# Residue by Residue: A Minibinder on an ABC Transporter ATPase Component

The target is the ATPase component of an ABC-type metal ion transport system from Chthonomonas, possibly one domain of it.

Target sequence: MASKRSVRVRLDYPLNRVAEPVVYHLVTEFRLVPNIRRAQIDSRVGGWIALELDGSEEDLEAAMNYLNDLGITVTPIDETEDWNV

Starting binder sequence: SSEKKEKKIKKLEKNADEAIENGTLNLEFEEEDEVKLKPEDVEEAVALAKKEGKWKKAKGFIKEAIIIILTALINVLKKQ

In silico complex, binder last:
């Protein structure tokens, strides 16, 4: 745990991106450990997930590139803010 | 306590039903409840979904919902 970083983010899914299980890939391909806080997703309109991502700086950076390539918007959540959206 | 655990399990089961039937996922976890998607728990969740015949039928969003919800169930069942 000493080498791990934790980032709080909101992921916004565009309408067409629910064809792949993105969170599953964050775990299995990028070795991150997500902590799901809130989610509101509708398969017909898209949605969002608020979560913490734990992992190495390198794994987090690679995962952010993956998310950007898919067109998922990643918005940092300040640790002093509530999980309100 | 075991009553709180049973309530969490039933809520997650309803979320799973809504995801499958309606294609919607609405989750909100209390700050004290951690829903960590550890690799071993995710693998267990996928195996459970395959055993119940739900993984093969699920596409995109439903697979995402299955992974999140079943992993949360595993976390609740393994907690202390």
């Amino acid at each position: 745990m000493a080498s791990k970083r934790s980032v709080r983010v909101r992921l916004d899914y565009p309408l067409n991106r629910v064809a792949e299980p993105v969170v599953y890939h964050l775990v299995t391909e990028f070795r991150l450990v997500p902590n799901i806080r809130r989610a509101q997703i509708d398969s017909r309109v898209g949605g969002w997930i608020a979560l913490e991502l734990d992992g190495s700086e390198e794994d987090l950076e690679a995962a952010m590139n993956y998310l950007n390539d898919l067109g998922i918007t990643v918005t940092p959540i300040d640790e002093t803010e509530d999980w309100n959206v | 306590s075991s009553e709180k655990k049973e309530k969490k399990i039933k809520k997650l089961e309803k979320n799973a039903d809504e995801a499958i039937e309606n294609g919607t996922l609405n989750l909100e976890f209390e700050e004290e409840d951690e829903v960590k998607l550890k690799p071993e728990d995710v693998e267990e969740a996928v195996a459970l979904a395959k055993k119940e015949g739900k993984w093969k039928k699920a596409k995109g969003f439903i697979k995402e919902a299955i992974i999140i919800i079943l992993t949360a169930l595993i976390n609740v069942l393994k907690k202390q």

Every structure and every outcome below is a structure prediction model's view of the interface, not a laboratory measurement.

## Strand 1, the loop after it, and helix 4

The starting design served as the first parent, and its first variant carried F29H, E30R and E64D. On strand 1, binder Phe29 packed on target Ile36 and Arg37 and paired with Arg37 through its backbone. In the next loop, the backbone of Glu30 hydrogen-bonded to Arg37. On helix 4, the Glu64 side chain hydrogen-bonded to target Tyr13 and to the backbone of Val22 and Val23.

Carrying these mutations, the binder was probably no different in strength from the parent, which stayed in place. His29 only grazed Arg37 and Arg38, and Arg30 made no lasting contact. Asp64 kept its predecessor's hydrogen bonds, plausibly because it has the same charge and is only slightly shorter.

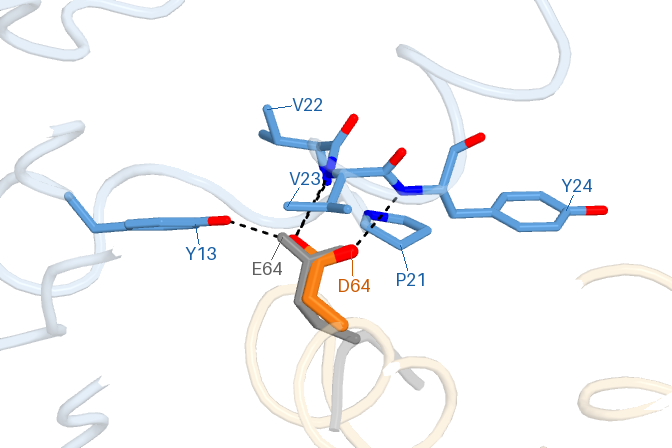
Close-up of E64D near target Tyr13, Pro21, Val22, Val23 and Tyr24, with the old side chain gray, the new one orange and the target's residues blue. The close-ups each come from a single predicted structure, whose polar contacts are dashed; the text follows the consensus of the predictions, so the two can differ.

The next variant combined V35I, I62F and L73M. Binder Val35, in the loop before helix 2, packed on target Ile36, and its backbone bonded to both Asn35 and Ile36. Ile62 and Leu73, both on helix 4, had no steady contact with the target.

Binding by this variant was predicted to surpass that of the parent, so it became the new parent. Phe62 now packed on Val18, Ala19 and Ile41, while Ile35 kept only the backbone bond to Asn35. Nearby, binder Lys36 gained a salt bridge with target Asp54. Added nonpolar contact at position 62 may have helped, but the three mutations were not separated.

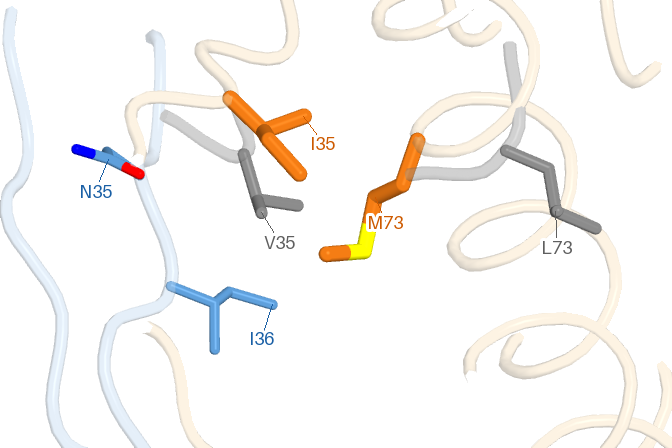
Close-up of V35I and L73M near target Asn35 and Ile36.

N15A, F61E and L77V came next. Binder Phe61, on helix 4, packed on target Pro21 and Tyr24. Asn15 on helix 1 and Leu77 near the end of helix 4 had no steady target contact.

When these mutations were introduced into the parent, predicted binding to the target improved, and the variant became the new parent. Glu61 merely brushed Ala19, so its own contacts do not explain the gain. Elsewhere, binder Ile69 began packing on Tyr24, and Leu25 on Ala39.

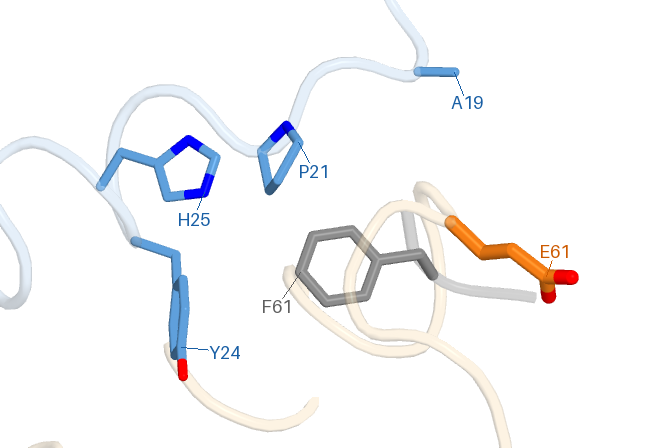
Close-up of F61E near target Ala19, Pro21, Tyr24 and His25.

The following variant carried I35V, F62I and M73L, returning all three positions to their starting residues. In the parent, the backbone of Ile35 bonded to target Asn35, Phe62 packed on Val18 and Ile41, and Met73 packed on Ile36.

Predicted binding of the target after these mutations deteriorated, and the parent was kept. Val35 held its backbone bond, but Ile62 reached only Ala19 and Leu73 lost its contact. The smaller nonpolar surface at position 62 is one possible cause. The result agrees with the earlier gain from the same trio, again without dividing the credit.

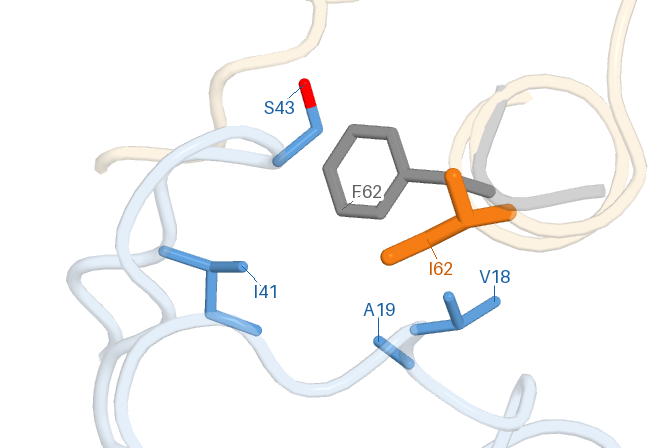
Close-up of F62I near target Val18, Ala19, Ile41 and Ser43.

## The pairing strand and its neighbors

L25F and E43K were tested together. Binder Leu25, on strand 1, packed on target Ala39 and Ile41 and paired with Ile41 through its backbone. Glu43, on helix 2, touched nothing steadily.

Evaluated with both mutations, this binder was predicted to bind as strongly as the parent, which was retained. Phe25 kept the pairing and added contact with Ile36, and Lys43 remained without a partner. Both residues at position 25 are nonpolar, which probably suits this stretch of the target.

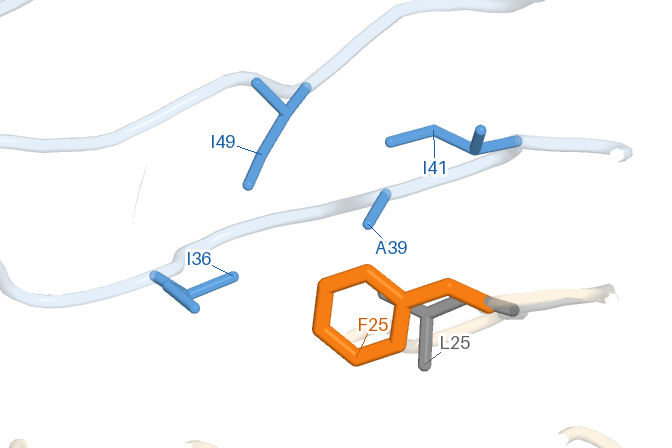
Close-up of L25F near target Ile36, Ala39, Ile41 and Ile49.

N22T, L27M and F29D then altered the start of the strand and two positions along it. Binder Asn22 grazed target Ser43. Leu27 and Phe29 paired through their backbones with Ala39 and Arg37, respectively.

Binding to the target under these mutations was predicted to be severely impaired, and the parent was unchanged. The model could not place this variant reliably, so its contacts cannot be compared. Asp29 put a charge where a nonpolar aromatic had been, a possible cause that the two accompanying mutations leave unproven.

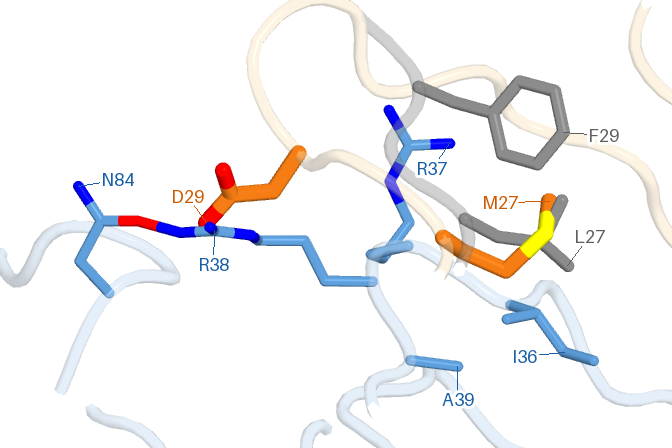
Close-up of L27M and F29D, with the variant laid onto the parent's pose near target Ile36, Arg37, Arg38, Ala39 and Asn84.

L27Q was paired with K59I. Leu27 still contributed its backbone pairing with target Ala39, while Lys59, in the loop before helix 4, had no steady contact.

Carrying both, the binder was probably weaker than the parent, which remained the reference. Gln27 preserved the pairing, and Ile59 even gained packing on Tyr24. Exchanging a nonpolar side chain for a polar one at position 27 may have cost more than that contact returned.

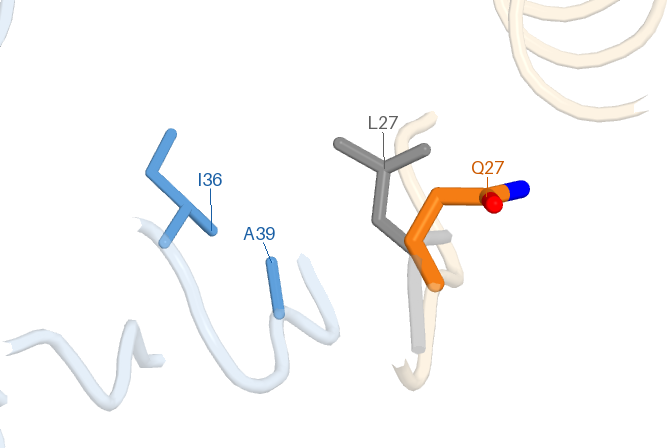
Close-up of L27Q near target Ile36 and Ala39.

The next variant joined L27Y to P39Q and K59F. Besides Leu27 and its pairing with target Ala39, this altered Pro39, at the start of helix 2, which packed on Val27 and Arg31. Lys59 was again without a steady partner.

Binding by this variant was predicted to trail that of the parent by a wide margin, so the parent stood. Tyr27 kept the backbone pairing, but Gln39 only skimmed Val27, Thr28 and Arg31, and binder Ile68 lost its packing on Tyr24. Tyr is bulkier and more polar than Leu, and Gln is more polar than Pro; either change could have contributed.

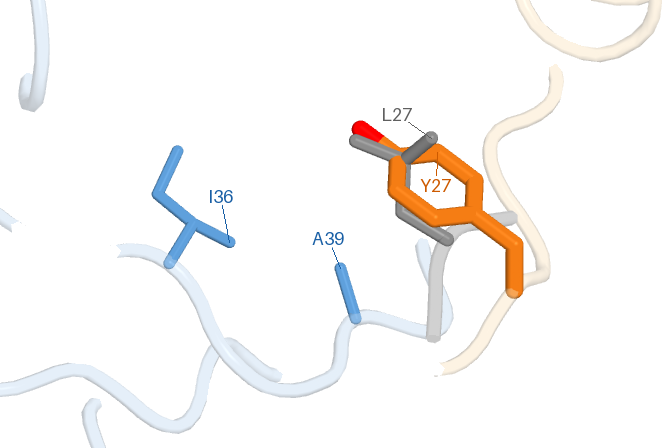
Close-up of L27Y near target Ile36 and Ala39.

L27E, F29W and E43Y followed. Leu27 and Phe29 paired through their backbones with target Ala39 and Arg37, and Glu43 had no steady contact.

When these mutations were introduced into the parent, predicted binding declined sharply, and none was carried forward. Yet Trp29 packed on Ile36 and Arg37, Tyr43 packed on Thr28, and Glu27 kept its pairing. More contact at those sites did not bring a better prediction. The charge introduced at position 27 is a plausible, unisolated reason.

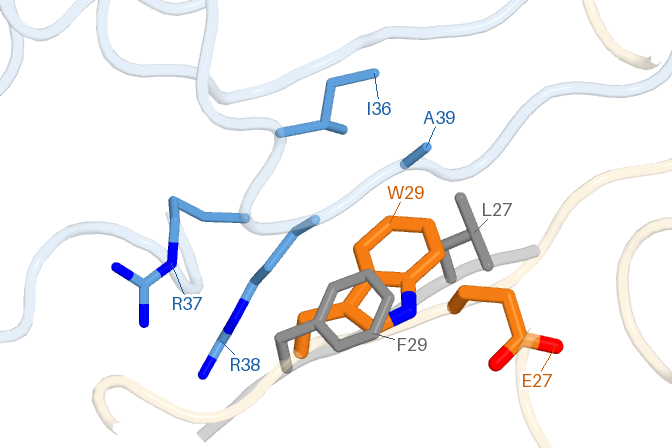
Close-up of F29W and L27E near target Ile36, Arg37, Arg38 and Ala39.

## The loops flanking the strand

G23S and I35T changed one loop on each side of strand 1. Binder Gly23 made backbone hydrogen bonds to target Ser43, and the backbone of Ile35 bonded to Asn35.

Predicted binding of the target after these mutations deteriorated, leaving the parent as it was. Both sets of backbone bonds survived. Binder Glu31 even gained a salt bridge with Arg8, though Ile69 lost its packing on Tyr24. Thr35 is more polar than Ile, which may have mattered, but the pair was not split.

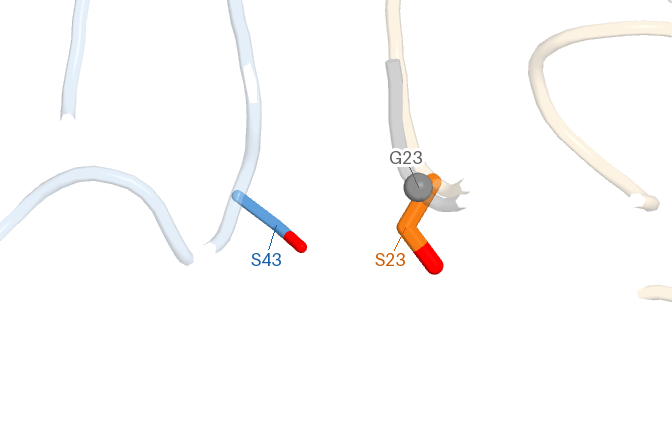
Close-up of G23S near target Ser43.

G23E was then combined with E30D and F62E. Gly23 bonded to target Ser43, the Glu30 backbone bonded to Arg37, and Phe62 packed on Val18 and Ile41.

Evaluated with all three, this binder was predicted to bind as strongly as the parent, which was kept. Glu23 still hydrogen-bonded to Ser43, and Asp30 held its backbone bond. Glu62 packed on Ala19 instead, while binder Ala65 gained contact with Tyr24. This result tempers any claim that position 62 must be aromatic.

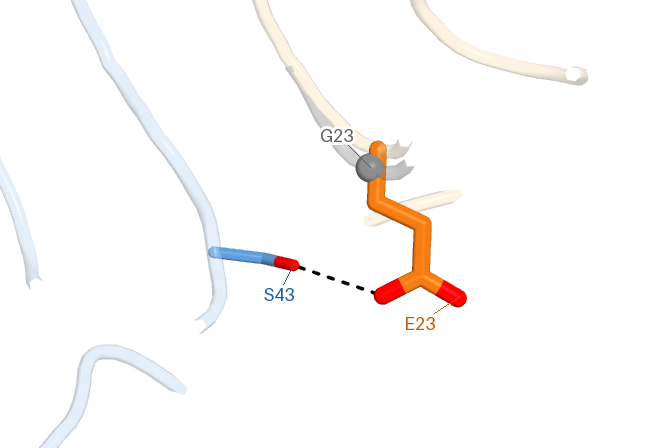
Close-up of G23E near target Ser43.

The next variant carried L27H, E31R and F62V. Leu27 paired with target Ala39, Glu31 grazed Arg37, and Phe62 packed on Val18 and Ile41.

Binding to the target under these mutations was predicted to be strongly impaired, so the parent held. His27 kept the pairing, and Arg31 gained a salt bridge with Asp82, as their opposite charges allow. Val62, however, lost steady contact. The new salt bridge evidently did not offset whatever was lost, and the contacts cannot say which mutation was responsible.

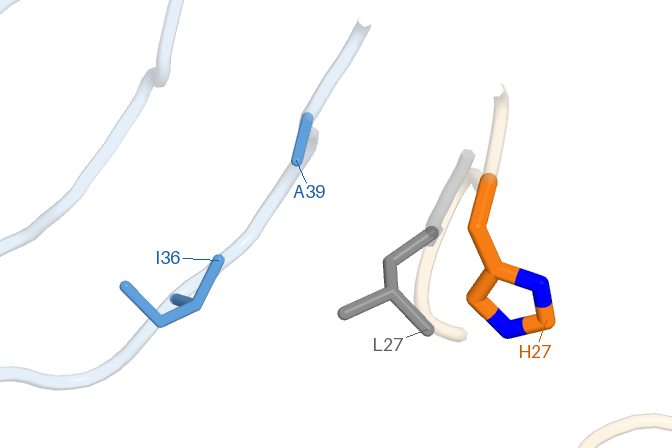
Close-up of L27H near target Ile36 and Ala39.

D33F, K38W and I69A were tried next. The backbone of binder Asp33 bonded to target Arg37, Lys38 packed on Val33, and Ile69, on helix 4, packed on Val23 and Tyr24.

Carrying these mutations, the binder was probably far weaker than the parent, which was retained. Phe33 and Trp38 preserved the listed contacts, but Ala69 lost both of its own. Ala offers much less nonpolar surface than Ile, a likely contributor, though not an isolated one.

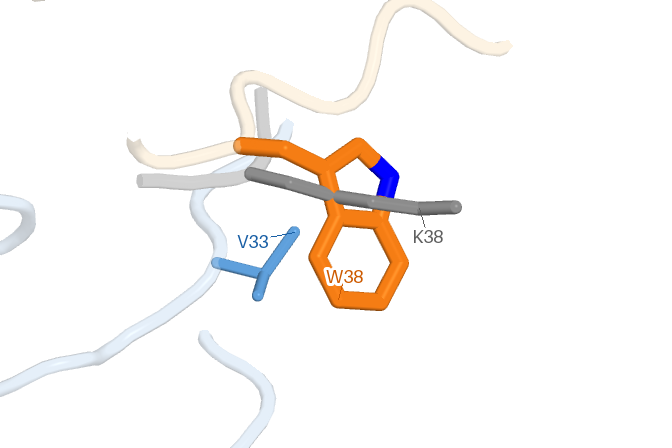
Close-up of K38W near target Val33.

## Helix 2 beside Tyr24

V46E and E64K were introduced together. Binder Val46, on helix 2, only skimmed target Tyr24, and Glu64 by now had no steady contact.

Binding by this variant was predicted to surpass that of the parent, and it became the new parent. Glu46 both packed on Tyr24 and hydrogen-bonded to it, something the Val side chain cannot do. Lys64 still touched nothing steadily. The new bond is the likeliest visible reason, but E64K was never tested alone.

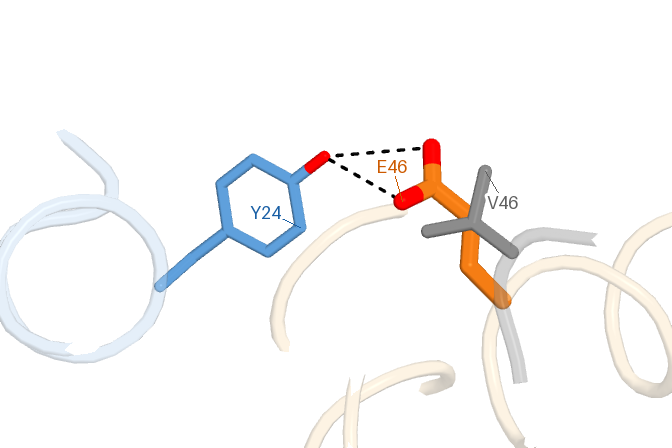
Close-up of V46E near target Tyr24.

## The loop at Pro34

L37I was paired with G53I. Binder Leu37 packed on target Pro34 and paired with it through its backbone; Gly53, on helix 3, had no target contact.

When both were introduced into the parent, predicted binding held steady, and the parent did not change. Ile37 reproduced both contacts, as might be expected of a nonpolar side chain of the same size.

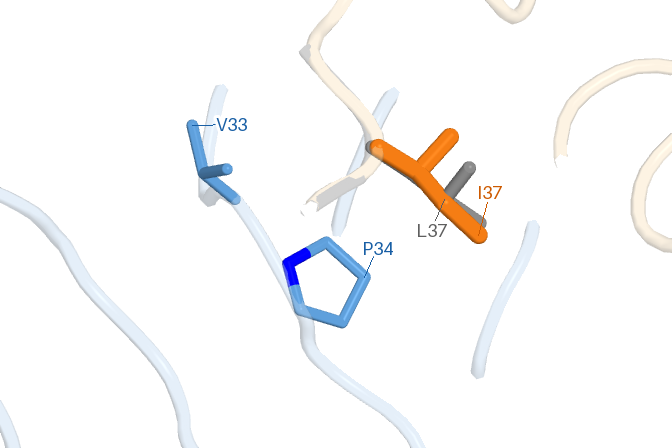
Close-up of L37I near target Val33 and Pro34.

L37I returned alongside K7R and E30D. Leu37 made the same contacts with target Pro34, the Glu30 backbone bonded to Arg37, and Lys7, on helix 1, touched nothing steadily.

Predicted binding of the target after these mutations remained comparable, and the parent stayed. Ile37 and Asp30 kept their predecessors' contacts, and Arg7 kept Lys7's charge.

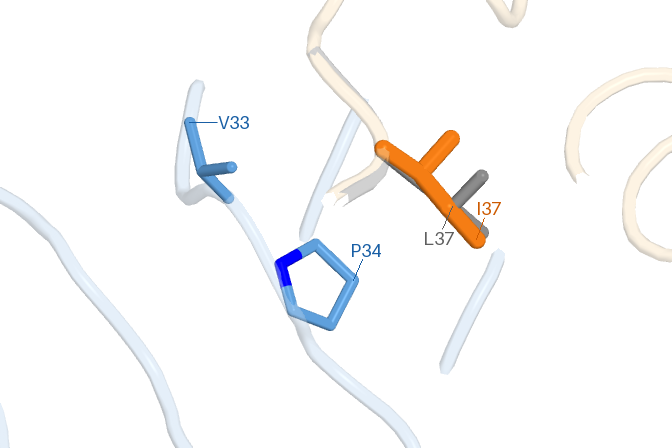
Close-up of L37I, from the variant with K7R and E30D, near target Val33 and Pro34.

## The final design

The best design was the V46E and E64K variant, which also carried N15A, V35I, F61E, I62F, L73M and L77V. It was predicted to bind far more strongly than the starting design.

Final binder sequence: SSEKKEKKIKKLEKAADEAIENGTLNLEFEEEDEIKLKPEDVEEAEALAKKEGKWKKAKGEFKKAIIIILTAMINVVKKQ

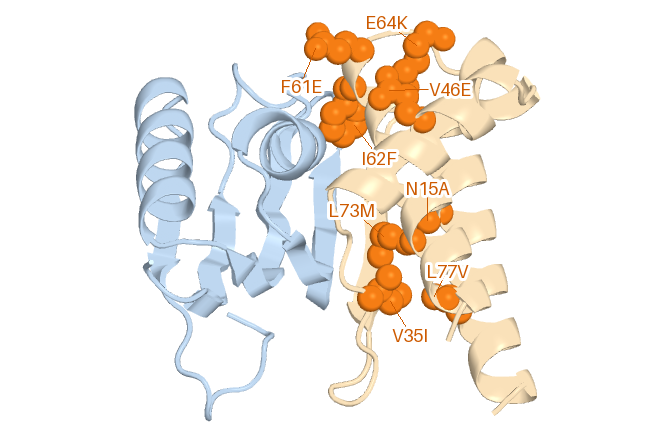
The whole final complex, with the target pale blue, the binder pale orange and the side chains that differ from the start shown as orange spheres.

## What this target wants from a binder

The predictions favor a binder strand whose backbone pairs with the target strand: Gly23 with Ser43, Leu25 with Ile41, Leu27 with Ala39 and Phe29 with Arg37. Pairing alone was not enough. Keep Leu at 27: Met, Gln, Tyr, Glu and His all appeared in weaker variants, though always with other mutations. Position 25 accepted Leu or Phe. At 29, His was tolerated in company, while Asp and Trp appeared only in much weaker variants.

In the loops, position 35 is best kept as Ile, since Val and Thr both came with losses, never alone. Position 37 accepted Leu or Ile against Pro34, and position 30 tolerated Glu, Asp or Arg.

Around Tyr24, the helices favor nonpolar side chains at 42, 68 and 69, plus a hydrogen-bonding Glu at 46. Avoid trimming Ile69 to Ala, and be wary of replacing Pro39 with Gln, though neither was isolated. Phe62 belongs to the best design, but Glu was tolerated there. Above all, do not count new contacts as proof of progress: several variants gained them and were still predicted to bind less well.